A phenylalanine on a strand of guanylate kinase, with leucines and an isoleucine nearby, marked the patch where our nanobody was modelled to sit. Every structure and binding effect I describe was computed, and none should be taken as an experimental result.

Our target was this guanylate kinase from Spirochaetota: MNQRNIIIISAPSGTGKSSIIQLLLKSNPGFAFSISTTTRSPRPGEKEGKDYYFVSEEEFKGMIDRDEFVEWAQVHGNYYGTTRREVKRILSQNLMCLLDIDVQGAVNILKIYPDAKAVFILPPSLSELKKRLLKRGDTSLDQIELRLENAKKELAYISYYHYFVVNDDLGKAVHMIQTHIHEN

Our starting nanobody, numbered sequentially rather than by an antibody scheme, was: QVQLQESGGGLVQAGGSLRLSCAASGTIFSISLMGWYRQAPGKERELVASIIDSGFLIYADSVKGRFTISRDNAKNTVYLQMNSLKPEDTAVYYCAVKAQSSLGGTLGYLYWGQGTQVTVSS

The predicted pose of the binder on its target:
Amino acid sequence: MNQRNIIIISAPSGTGKSSIIQLLLKSNPGFAFSISTTTRSPRPGEKEGKDYYFVSEEEFKGMIDRDEFVEWAQVHGNYYGTTRREVKRILSQNLMCLLDIDVQGAVNILKIYPDAKAVFILPPSLSELKKRLLKRGDTSLDQIELRLENAKKELAYISYYHYFVVNDDLGKAVHMIQTHIHEN
Amino acid sequence: QVQLQESGGGLVQAGGSLRLSCAASGTIFSISLMGWYRQAPGKERELVASIIDSGFLIYADSVKGRFTISRDNAKNTVYLQMNSLKPEDTAVYYCAVKAQSSLGGTLGYLYWGQGTQVTVSS
């Protein structure tokens, strides 16, 4: 298994991580994002093994107990996770495996996959992050302060990461990530 | 490959100031992060301040407004100006530098200094 093809991406909330990942996948046919496992029921048009791996809550919890996940979380009453098997599946296809992981998960994954490449995405400044959160208009002032405090806690973990990319211009940020990844 | 030389620690009275410096030398292609961490007896090592190559600054809340991190890129040197020192700032301070020795070489490896003692008496 080529661990150098595992790419960990972390960022504070509101930094534009989702947009960066989407553009990376669109611009790089050799990149894949892992198919998540979920306890949520399929919606019309969703397909097993393409949109998600759909499992029961009981099976998901059993998978937790058997240490089958790289990462997992509960979101709005449903569980979501990325399995070790899915990472291996992507790598067996000689693809770059993109993992969207928080800082705690990244530290644990780097113990498992020490050759994985870890990228931390930053806003131009914490004040600019606050401005972006305020402009969205969907978050209360109390929740904005909570997100800023969480961002500060996440920044304490930057020494675990190999590459740091400031997202001021989306295209430039994606280009910088591609350069770091492909140079190895 | 990369060596770190720390200086500037010592004993100082509360309210006093110290300036730490850390020079990185050796085979250096790029430096992505320079920073200071500290460890008090019986506690885990904690971030004090960092600066990344874009100029992004990070400070622990406990030192914000009192400490200033800066770097001299020409000398590959990072500084920590510590003002208004308190007894709770007493710790061993470690320089940390994330550097790559060559293009296509080892991914940005984290180098640590030997540590310098800062003791703040009341």

The binder's S32, L33 and I52 gathered around that phenylalanine, target F164, while its F56 and I58 covered neighboring hydrophobic surface. CDR3 lay along the target from S159 to Y163. This design began as the current lead, the best so far, on which each candidate was built and against which it was judged.

L110A, within the binder's CDR3, strongly disfavored predicted binding. The leucine had rested against target S159, and with alanine the nanobody could not be placed reliably. A methyl group was perhaps too short to support that contact.

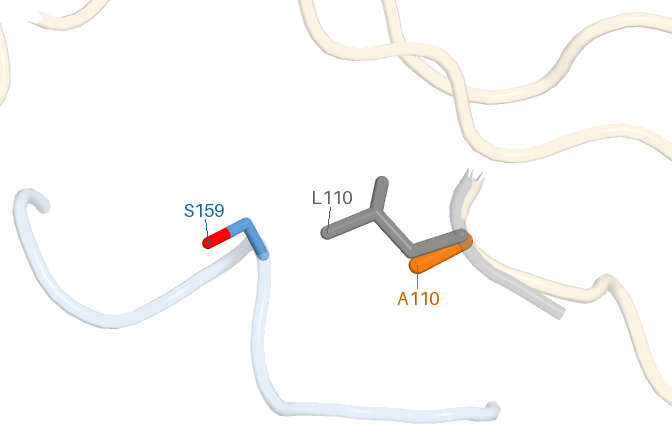
Here is L110A beside target S159, with the old side chain gray, the new one orange and target residues blue. The close-ups each come from a single predicted structure, whose polar contacts are dashed; the text goes by what most predictions agree on, which may be fewer bonds.

The predicted outcome for S54N in CDR2, compared with the current lead, was a loss. Serine had only grazed target V166, and asparagine left the binding geometry uncertain. So faint a contact explained little.

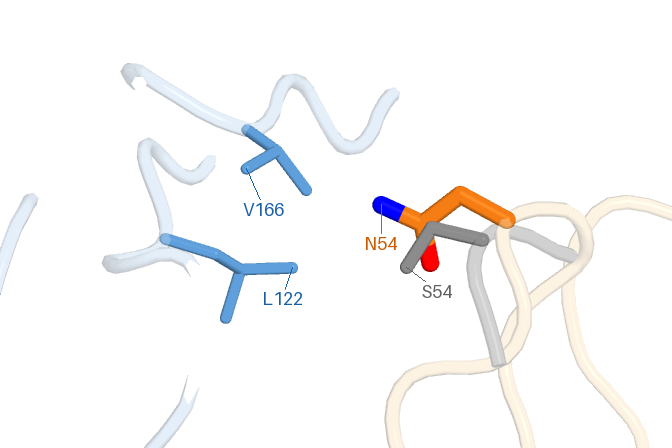
This view shows S54N with target L122 and V166.

In modelled binding, S54G, L107P and L110Y together made the binder far inferior to the current lead. Besides changing the serine near target V166, they replaced both the CDR3 leucine lying against target K117, H162 and Y163 and the one against S159. No dependable complex emerged. Proline may have bent the loop, but the blame could not be divided.

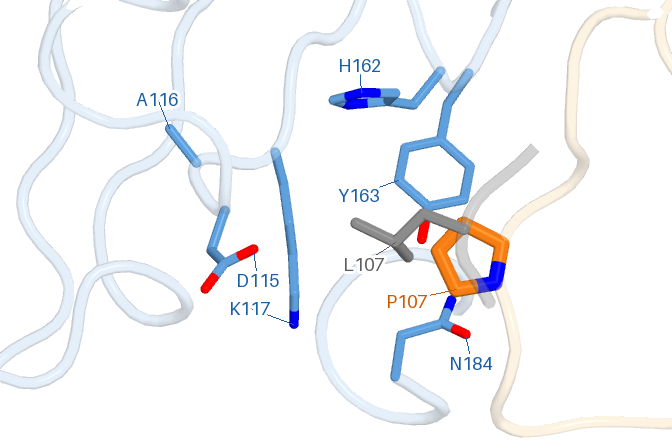
L107P appears with target residues including K117, H162 and Y163.

The flag on S54I was a possible large loss of predicted affinity. The light touch on target V166 gave way to an unresolved arrangement. Since polar asparagine and hydrophobic isoleucine both did worse, I inferred that this spot in CDR2 suited something small.

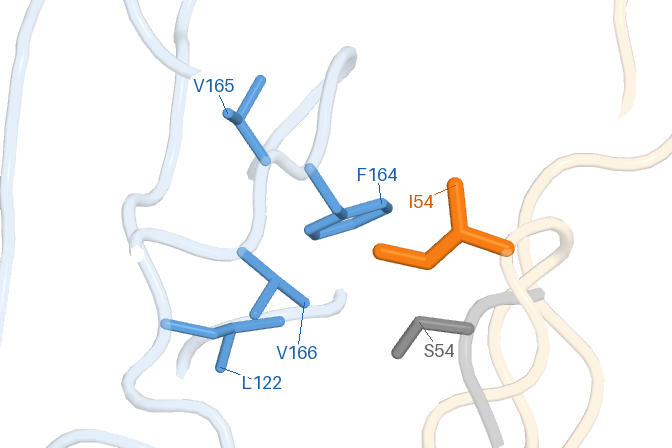
S54I is drawn with target L122, F164, V165 and V166.

Introducing S32L, F56Q and I58L gave a steep decline in predicted binding. Binder S32 had touched target F164, F56 had covered target L122, P124, S125 and L155, and I58 had met target L155 and I158. No placement was convincing afterward. Trading an aromatic ring for an amide on a largely nonpolar surface was a plausible cause, though never tested alone.

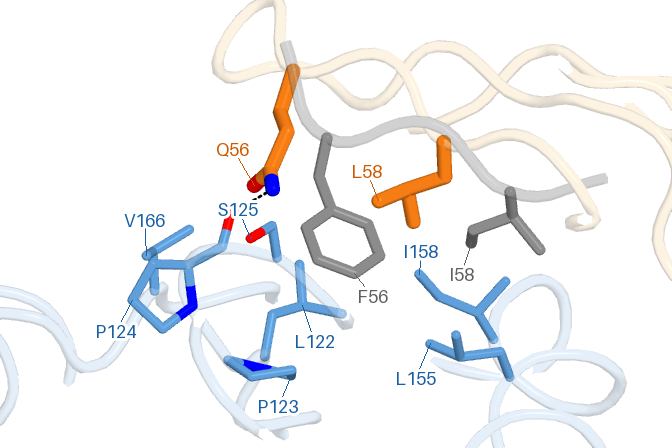
F56Q and I58L appear with target residues including L122, P124, L155 and I158.

We could think of F56V, I58M and L107F as a major downgrade to predicted binding. The two CDR2 residues had shared target L155, the CDR3 leucine had reached target H162 and Y163, and the candidate found no trustworthy fit. Valine may have covered too little, or the new phenylalanine needed too much room.

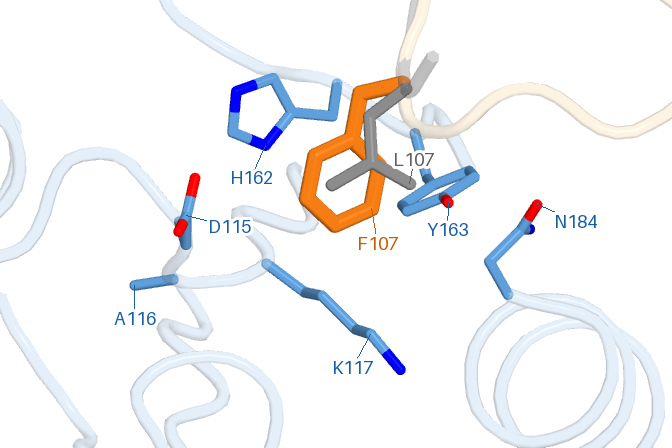
Here L107F is shown with target residues including K117, H162 and Y163.

I52M, within CDR2, heavily disfavored computed binding. Isoleucine had nestled against target L122 and F164, whereas methionine yielded no reliable complex. Both are hydrophobic, so the shape of the side chain probably mattered too.

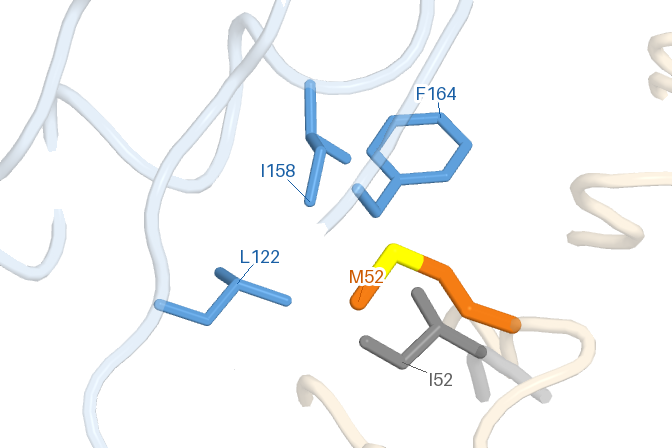
I52M is shown among target L122, I158 and F164.

For L107N in CDR3, the predicted outcome against the current lead was a large gain. Leucine had simply leaned on target K117, H162 and Y163. Asparagine stayed against H162 and formed hydrogen bonds to target R4, H162, Y163 and the backbone of A116. Its amide, both donor and acceptor, apparently suited this polar edge. Elsewhere, binder Q100 gained a hydrogen bond to target N184, and binder K98 stopped pressing on target S159. This candidate became the current lead.

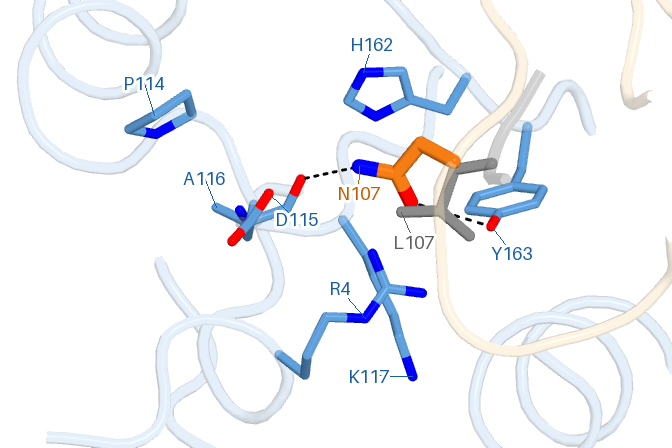
L107N appears with target residues including R4, A116, H162 and Y163.

T106K, next door in CDR3, made the binder inferior to the current lead in predicted binding. Threonine had brushed target R4 and Y163, and lysine merely brushed R4 and N184. A positive charge near arginine may have been unwelcome, though these contacts were thin evidence.

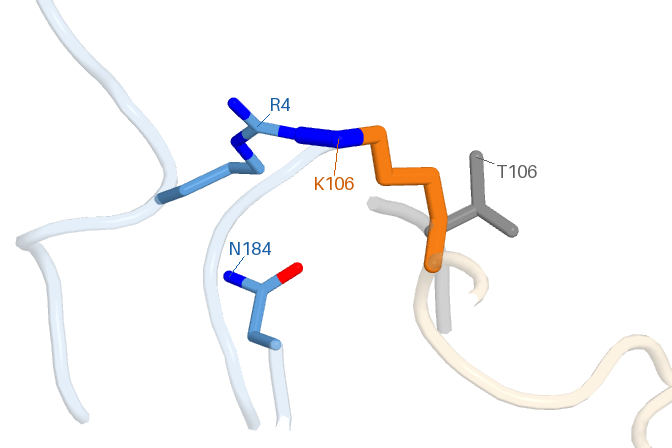
This is T106K with target R4 and N184.

The flag on G108P in CDR3 was a possible gain in predicted affinity. Glycine had scarcely reached target H162, while proline settled against both H162 and Y163, although binder N107 lost its hydrogen bond to H162. The ring offered nonpolar surface to those aromatic side chains and may have steadied the loop. G108P joined L107N in the current lead.

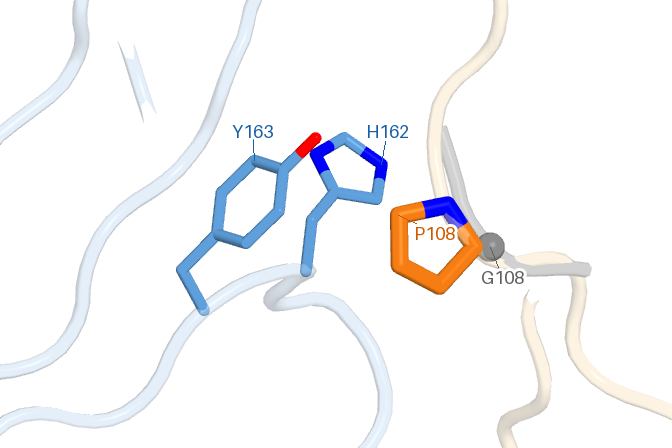
G108P is drawn beside target H162 and Y163.

With S32D in CDR1, what we got was a decline in predicted binding. Serine and aspartate both lay against target F164, so the contacts alone did not explain it. I suspected a cost for partly burying a negative charge beside that ring.

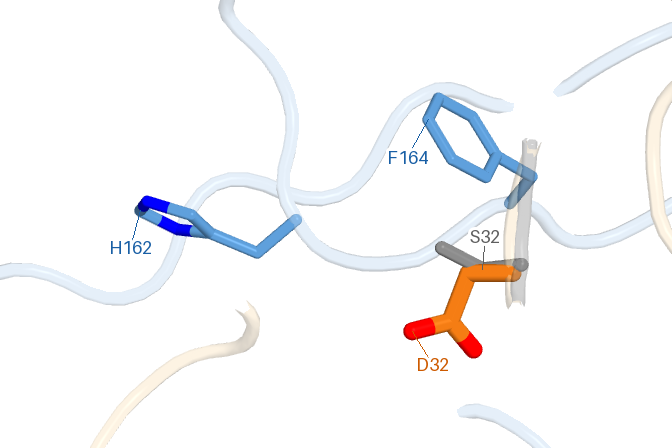
Here is S32D with target H162 and F164.

L103Y in CDR3 was best thought of as roughly neutral for predicted binding. Leucine had skimmed target E183, whereas tyrosine rested on it and made a hydrogen bond, and binder N107 regained its bond to target H162. The new bonds perhaps only repaid those lost to water. The replacement was not kept.

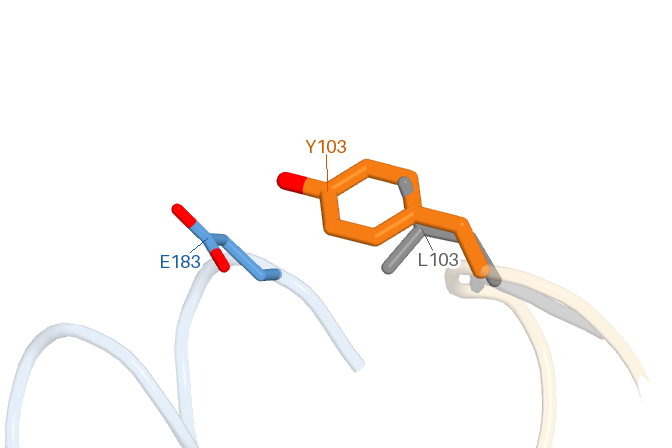
L103Y is shown next to target E183.

S32M, I52L and G104R, one in each of the binder's CDRs, together favored predicted binding. Methionine extended position 32 from target F164 to Y163 as well, plausibly because its flexible, nonpolar chain suits aromatic rings. Leucine at 52 kept target F164 and exchanged L122 for I158. Arginine held no lasting contact where glycine had grazed target E183 and N184. Binder F56 lost a contact with target P123, and binder N107 its hydrogen bond to target Y163. No single replacement could take the credit, and all three entered the current lead.

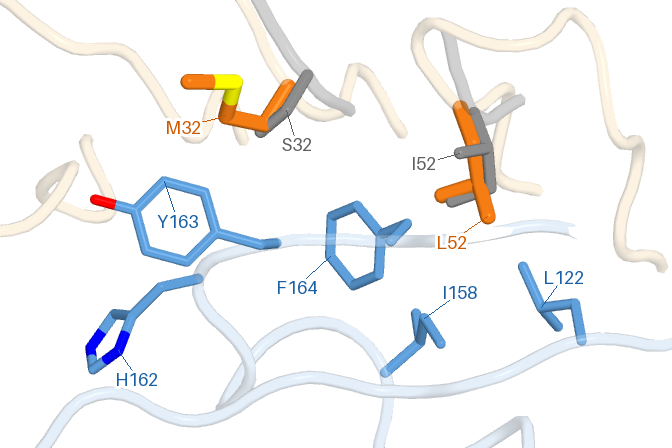
I52L and S32M appear with target L122, I158, H162, Y163 and F164.

The computed outcome for L33D, L52Y and G105N, set against the current lead, was a heavy loss. Both leucines had contacted target I158 and F164, and the CDR3 glycine had just reached target R4. The candidate had no credible placement. A charge and a bulky ring in the hydrophobic center were likely culprits, but their effects were not separated.

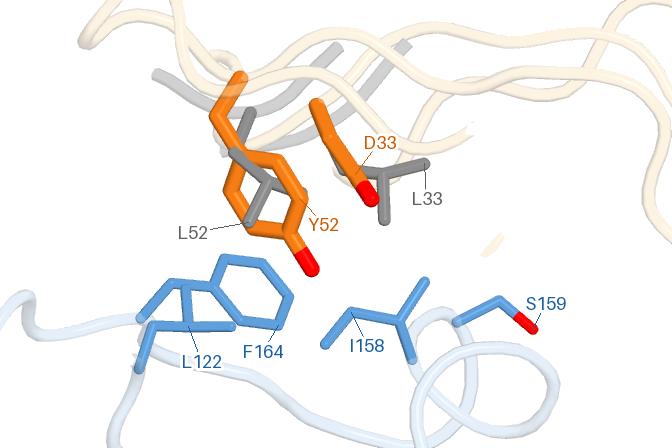
L52Y and L33D are overlaid on the earlier design's pose, with target L122, I158, S159 and F164.

S50G, L52G and I58K, all in CDR2, left the binder far inferior to the current lead in expected binding. All three original residues had touched target I158, the serine only lightly, and without them the complex was poorly defined. The glycines presumably left a hollow, while lysine brought charge toward target L155 and I158.

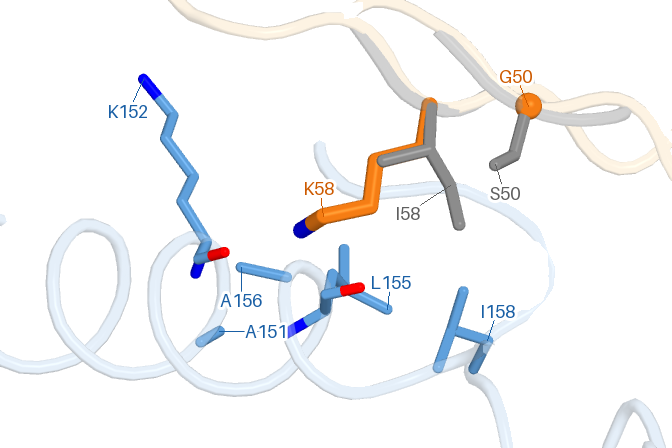
I58K and S50G are overlaid on the earlier design's pose, with target residues including K152, L155 and I158.

The best design overall carried S32M, I52L, G104R, L107N and G108P, and was predicted to bind far better than the start, with a confidently modelled interface. Its sequence was: QVQLQESGGGLVQAGGSLRLSCAASGTIFSIMLMGWYRQAPGKERELVASILDSGFLIYADSVKGRFTISRDNAKNTVYLQMNSLKPEDTAVYYCAVKAQSSLRGTNPYLYWGQGTQVTVSS

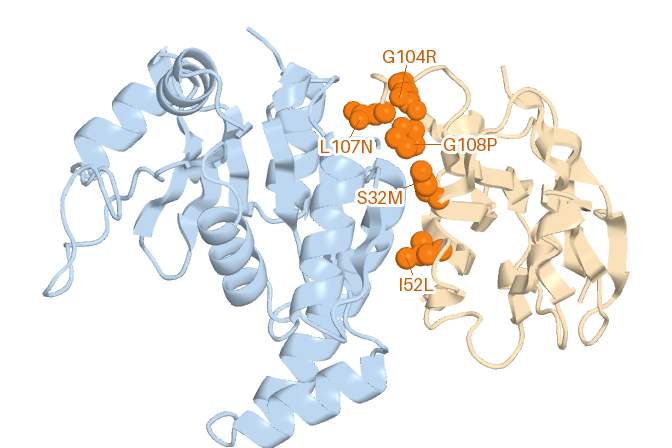
The whole final complex shows the target in pale blue, the binder in pale orange and the changed side chains as orange spheres.

So what did this target want? The predictions favored well-fitted hydrophobic side chains at binder positions 32, 33 and 52, around target F164 and I158, with aromatic F56 and branched I58 continuing over target L155. At the polar edge they favored an amide at binder 107, which ended up bonded to the backbone of target D115 and A116, and a proline at 108 against target H162 and Y163. They preferred leucine to alanine at binder 110. Binder Y37 and K98 supplied hydrogen bonds around target S159, and binder D61 a salt bridge to target K152, although these three were never varied.

The predictions argued against enlarging binder S54, and against methionine at 52, aspartate at 32 and lysine at 106. Less certainly, because those replacements came in groups, they also disfavored giving up the ring of F56 or putting charges or holes into the hydrophobic center.